Mutating an antibody Fv against a methyl-accepting transducer domain

Our target is a methyl-accepting transducer domain-containing protein from Hyphomicrobiales: MRKIEASSSEVANIISVIDEIAFQTNLLALNAGVEAARAGEAGKGFAVVAQEVRELAQRSAKAAKEIKDLIRNSSVEVGTGVKLVSDTGEALTTISQFIVTMNQHMDSIATSAKEQSIGLAEVNTAVNQMQFLRGSGNRRQARQ

Here is the starting Fv, with VH and VL each numbered sequentially: VH: QVQLQHSGGGLEQPGGSLRISCAASGFTVEDYVISWVRQAPGKGLQWVSTILGLSGSTHYADSVRGRFTVSRDTSKNMVYLQMNSLRVEDTALYYCVKISAYSHFWGQGTLVTVSS VL: DIQMTQSPATLSVSPGETVTLSCRASQSVSSYLAWYRHKAGQAPMILVSGGSTLQSGAPARFSGSGYGTEFTLTITSLQSEDFAVYYCLQYFSPRFTFGQGTKVEVK

Every structure and binding effect I describe is predicted by computation, not measured.

1. We begin with VH p.Ser55Leu + VL p.Phe92Leu + VL p.Ser93Met. VH Ser55, in CDR-H2, rests against target Leu28. In CDR-L3, Phe92 contacts target Asn26, Leu30, Arg54 and Gln58, while Ser93 grazes target Leu27 and Leu30. The way I see it, this trio is a predicted loss for binding. No reliable pose emerges. Losing the broad aromatic ring may matter, but I cannot separate the mutations, and we keep the starting design.

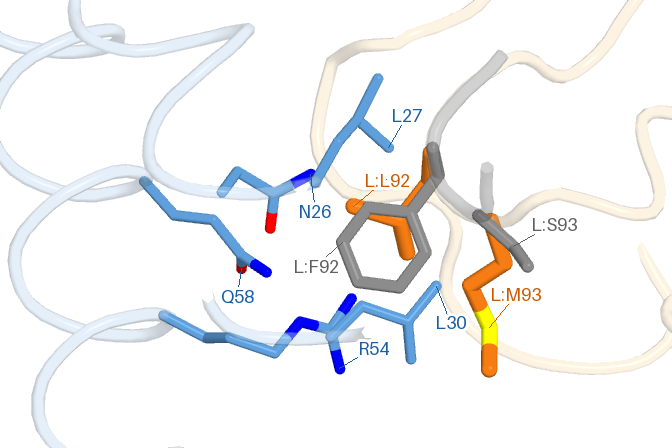
VL p.Phe92Leu + p.Ser93Met near target Asn26, Leu30, Arg54 and Gln58, with old side chains gray, new ones orange and target residues blue. Only one of the repeated predictions is pictured each time, with dashes for its possible hydrogen bonds; the text follows the consensus of the predictions, so the two can differ.

2. Next comes VL p.Tyr32Trp + p.Pro94Phe. Tyr32, in CDR-L1, leans on target Phe23, and Pro94, in CDR-L3, on target Leu27 and Leu30. As a variant of the starting design, this candidate is a stronger predicted binder. Trp32 spreads across target Ala22, Phe23, Asn26, Gln58 and Ala61, and Phe94 meets target Leu30 and Asn31. CDR-H2 trades backbone hydrogen bonds to target Gln24 for bonds from VH Ser57 and His59 to target Asn31. Larger rings probably cover the helical surface better, and we carry both forward.

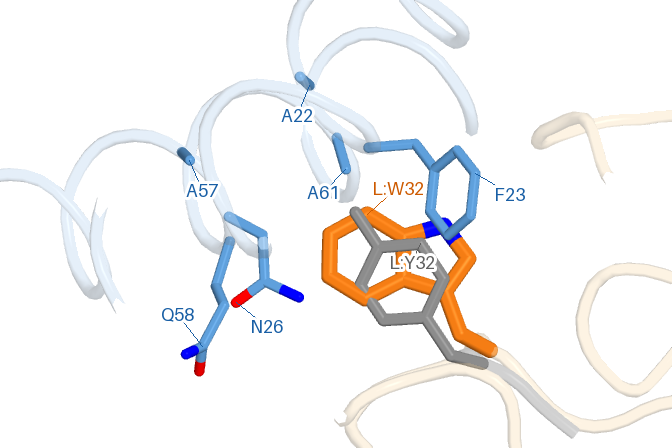
VL p.Tyr32Trp near target Ala22, Phe23, Asn26 and Ala61, with the old binder overlaid on the new pose.

3. Now take VH p.Ile99Asn + VL p.Trp32Gln. Both Ile99, in CDR-H3, and Trp32, with its wide footprint, touch target Phe23. With these changes, the binder is predicted to bind the target far less readily. Its placement becomes uncertain. Polar amides are presumably poor partners for that phenyl ring, and we keep neither.

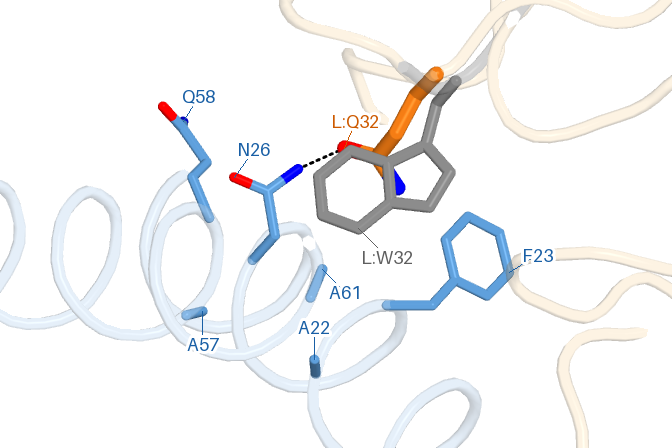
VL p.Trp32Gln near target Ala22, Phe23, Asn26 and Ala61.

4. VH p.Asp31Ala changes a CDR-H1 residue whose backbone hydrogen-bonds to target Gln24. Carrying it, the binder forms a predicted interaction that roughly matches that of the best design so far. Alanine makes the same backbone bond, so the carboxylate seems dispensable. With nothing gained, Asp31 stays.

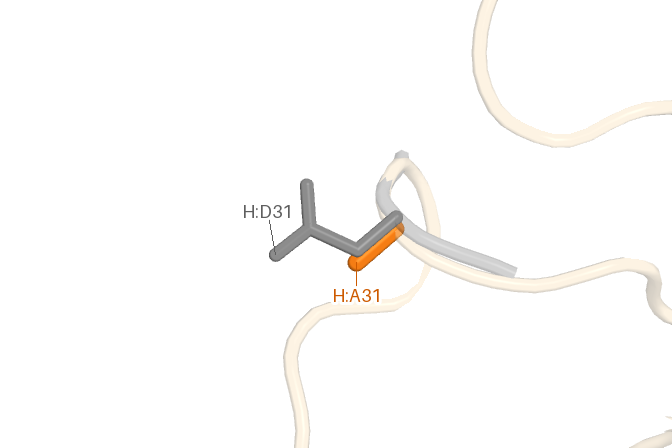
VH p.Asp31Ala, with no target residue close enough to draw.

5. This candidate is VH p.Ser57Asp + p.Ile99Pro + p.Tyr102Arg. Ser57 hydrogen-bonds to target Asn31, Ile99 touches target Phe23, and Tyr102, in CDR-H3, just brushes target Lys68. The predicted binding verdict: improved. Arg102 forms a salt bridge with target Asp19 and a hydrogen bond to target Ser16. Asp57 keeps the Asn31 bond and adds packing, while Pro99 still meets Phe23. The salt bridge is a plausible contributor, although Arg102 and Asp57 sit near like charges, target Lys68 and Glu35 respectively. All three go forward together.

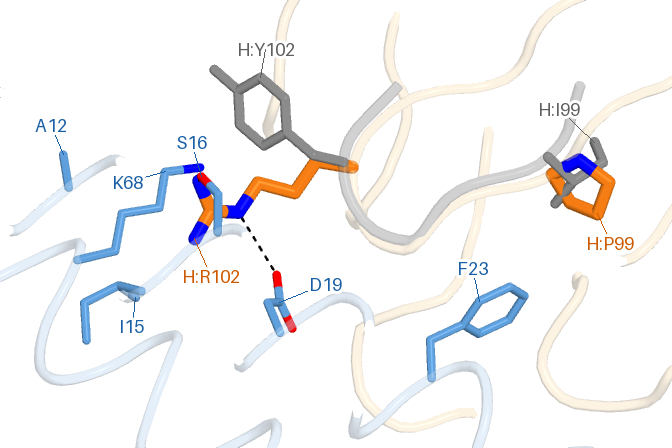
VH p.Tyr102Arg + p.Ile99Pro near target Ser16, Asp19, Phe23 and Lys68.

6. VH p.Leu52Ile alters a CDR-H2 residue that now lies against target Asn31. So here's the deal with this variant: it is predicted to bind better. Ile52 keeps that contact, and the differences appear elsewhere. VH Asp57 reaches target Glu35, VH His59 meets target Val34, and the VH Thr58 backbone bonds to target Arg38, though VH Arg102 loses its hydrogen bond to target Ser16. Branching nearer the backbone may reseat the loop. This becomes the best design so far.

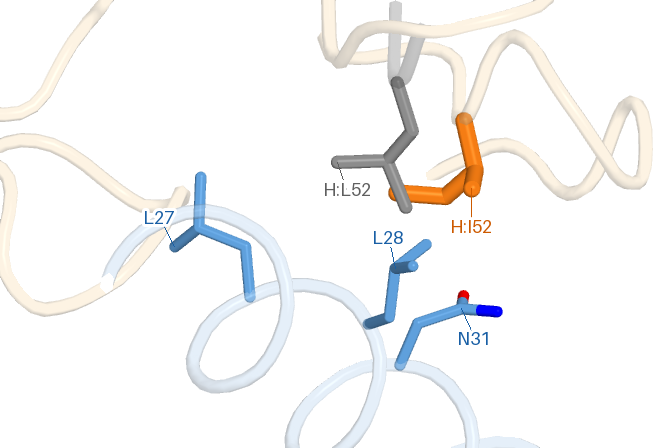
VH p.Leu52Ile near target Leu27, Leu28 and Asn31.

7. Consider VL p.Trp32Ile + p.Phe92Asn. Trp32 covers target Ala22, Phe23, Asn26 and Ala61. Phe92 lies against target Arg54 and Gln58, its backbone bonding to target Asn26 and Arg54. To my eye, this pair is a large predicted loss for binding. There is no dependable pose to inspect. I suspect smaller side chains cannot replace those flat aromatic surfaces, so both rings stay.

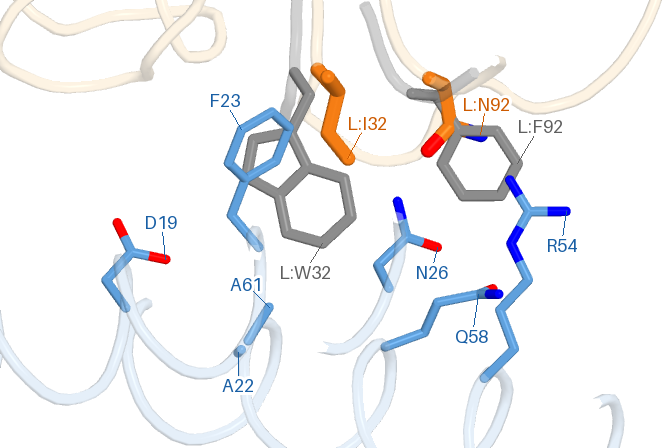
VL p.Trp32Ile + p.Phe92Asn near target Phe23, Asn26, Arg54 and Gln58, with the variant overlaid on the earlier design's pose.

8. VL p.Ser52Thr sits in CDR-L2, where serine only skims target Lys68. As a variant of the best design so far, it is expected to be about as effective a binder. Threonine is equally peripheral, so its extra methyl probably finds little to do. We retain serine.

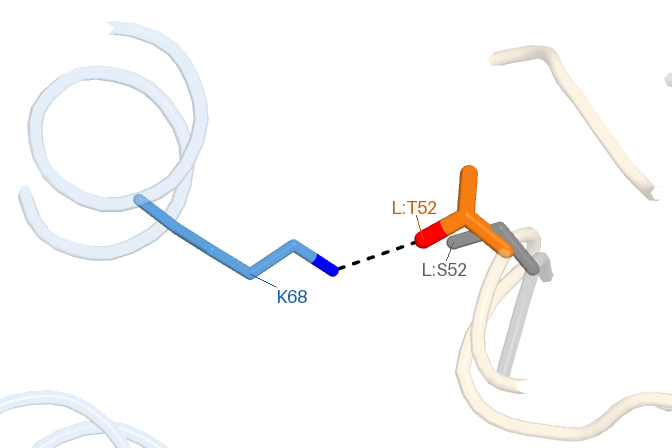
VL p.Ser52Thr near target Lys68.

9. Next is VH p.Ser55Phe + VL p.Ser30Gly + VL p.Phe92Leu. Ser55 grazes target Asn31, Ser30 in CDR-L1 grazes target Ala61, and Phe92 lies against target Arg54 and Gln58. The binder is now predicted to bind the target much less readily. It finds no convincing pose, and we set it aside. Like the first candidate, it combines leucine at VL 92 with added bulk at VH 55, so either could be responsible.

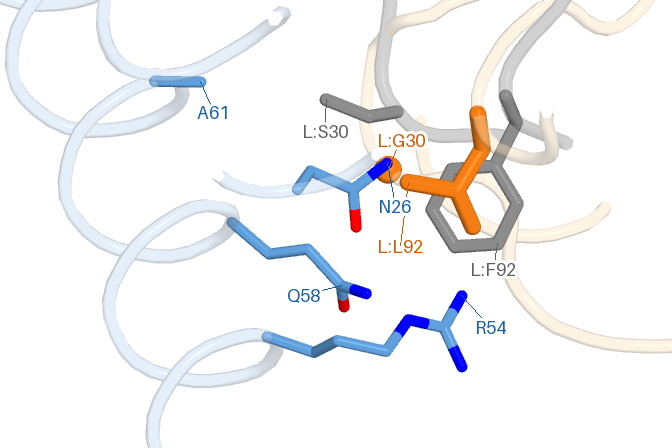
VL p.Phe92Leu + p.Ser30Gly near target Asn26, Arg54, Gln58 and Ala61.

10. VL p.Phe94Tyr adds a hydroxyl to a ring touching target Leu27, Leu30 and Asn31. Carrying it, the binder forms a modelled interaction about as strong as that of the best design so far. Tyrosine keeps those neighbours, although the bond from VH Thr58 to target Arg38 disappears. The ring seems to do the work, and Phe94 stays.

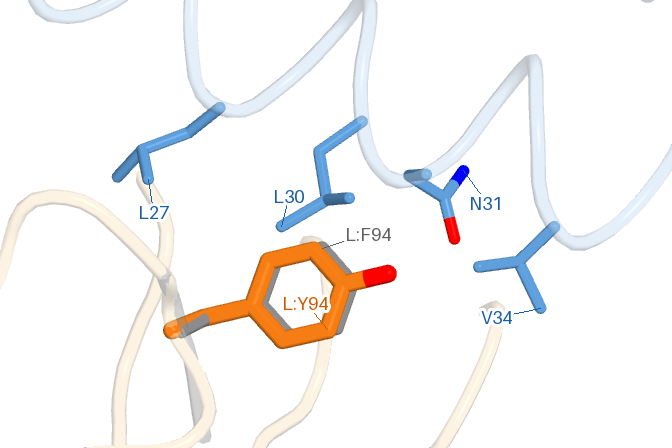
VL p.Phe94Tyr near target Leu27, Leu30, Asn31 and Val34.

11. Now we have VH p.Asp57Gly + p.Pro99Asp. Asp57 hydrogen-bonds to target Asn31 and touches target Glu35, while Pro99 sits against target Phe23. The computed binding verdict: greatly worsened. No trustworthy pose results. Glycine removes a hydrogen-bonding side chain, and aspartate puts charge at a hydrophobic contact. Either could be costly, and we take neither.

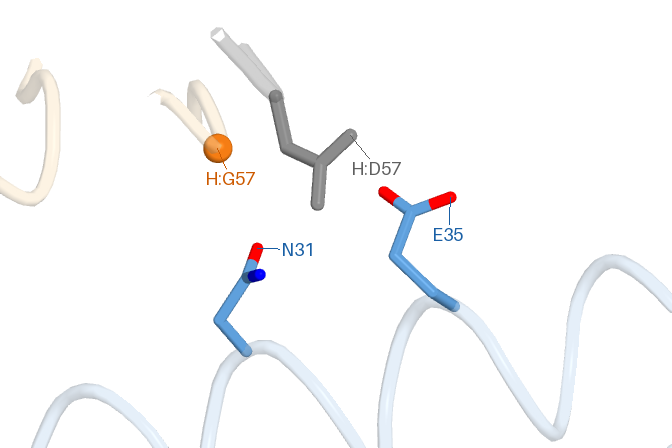
VH p.Asp57Gly near target Asn31 and Glu35, with the variant overlaid on the earlier design's pose.

12. VH p.Asp57Ser + VH p.Pro99Ile + VL p.Trp32Tyr restores three starting residues. Going in, Asp57 engages target Asn31 and Glu35, Pro99 touches target Phe23, and Trp32 spans target Phe23 and its surroundings. Here's the deal with this variant: it is predicted to bind far worse. Ser57 merely brushes target Leu28, and VH Ile52 also loses Asn31. Ile99 still meets Phe23, but Tyr32 keeps only that part of tryptophan's footprint. The reduced coverage probably matters, so we discard the reversions.

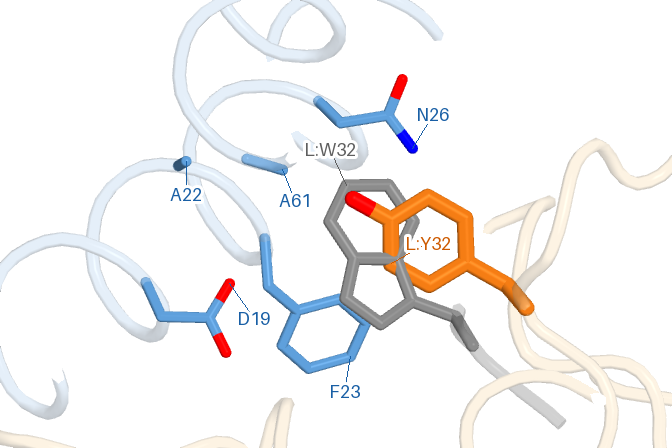
VL p.Trp32Tyr near target Ala22, Phe23, Asn26 and Ala61.

13. Take VH p.Ile52Trp + VL p.Phe92Glu + VL p.Ser93Trp. Ile52 touches target Asn31, Phe92 lies against target Arg54 and Gln58, and Ser93 skims target Leu27, Leu30 and Arg54. As I see it, this set is a major predicted loss for binding. Yet Glu92 forms a salt bridge with Arg54, Trp93 meets Leu30, and Trp52 reaches target Leu27, Leu28 and Asn31. These gains may not repay the packing lost by VL 92, VH Asp57 and VH Tyr32, though the contacts alone don't settle it. None goes forward.

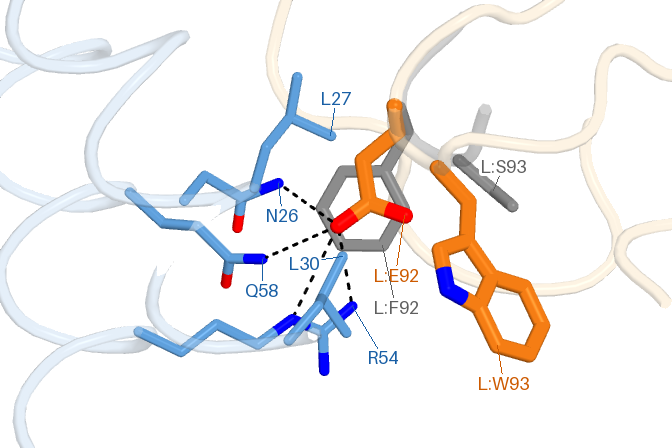
VL p.Phe92Glu + p.Ser93Trp near target Asn26, Leu30, Arg54 and Gln58, with the old binder overlaid on the new pose.

14. VH p.Ala101Gly removes a methyl in CDR-H3, where alanine nestles against target Asp19 and Phe23 and its backbone bonds to target Glu20. Compared with the best design so far, this is a weaker predicted binder. Glycine only grazes Asp19 and Glu20, although VH Ser100 picks up a bond to Glu20. The methyl probably fills a small space and steadies the loop, so alanine stays.

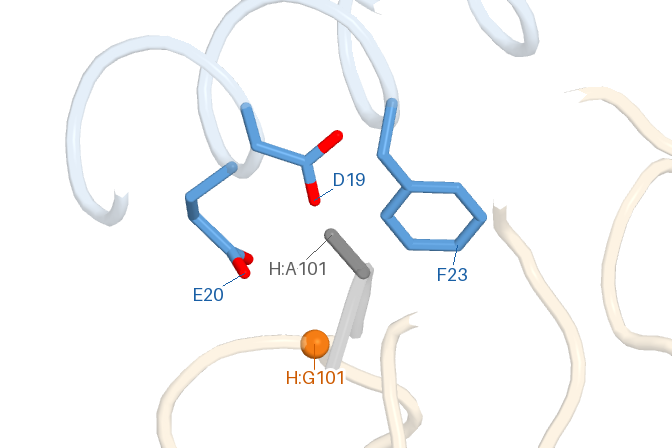
VH p.Ala101Gly near target Asp19, Glu20 and Phe23.

The best design overall is candidate 6, carrying VH p.Leu52Ile + p.Ser57Asp + p.Ile99Pro + p.Tyr102Arg and VL p.Tyr32Trp + p.Pro94Phe. It is predicted to bind far better than the starting Fv, with moderate confidence in the interface.

Its sequence is: VH: QVQLQHSGGGLEQPGGSLRISCAASGFTVEDYVISWVRQAPGKGLQWVSTIIGLSGDTHYADSVRGRFTVSRDTSKNMVYLQMNSLRVEDTALYYCVKPSARSHFWGQGTLVTVSS VL: DIQMTQSPATLSVSPGETVTLSCRASQSVSSWLAWYRHKAGQAPMILVSGGSTLQSGAPARFSGSGYGTEFTLTITSLQSEDFAVYYCLQYFSFRFTFGQGTKVEVK

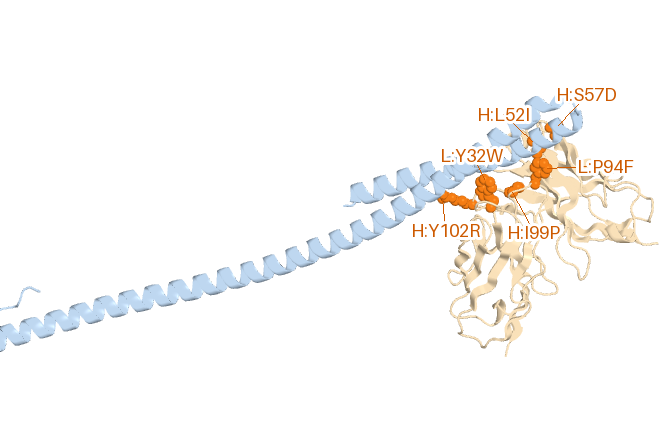
The whole final complex, with the target pale blue, the binder pale orange and side chains that differ from the start as orange spheres.

So what does this helical target want? The predictions favor nonpolar cover around target Phe23, from VL Trp32 and Tyr91 and the compact VH Pro99 and Ala101. They favor phenylalanine at VL 92 against target Arg54 and Gln58, and phenylalanine or tyrosine at VL 94 over target Leu27 and Leu30. They also favor VH Arg102 paired with target Asp19, and VH Ile52 and Asp57 beside target Asn31. Among these, only positions VH 52, VH 101 and VL 94 are tested singly.

The predictions argue against glycine at VH 101, and against combinations that shrink VL Trp32, replace VL Phe92, or put asparagine or aspartate at VH 99. The small changes at VH 31 and VL 52 offer no predicted advantage.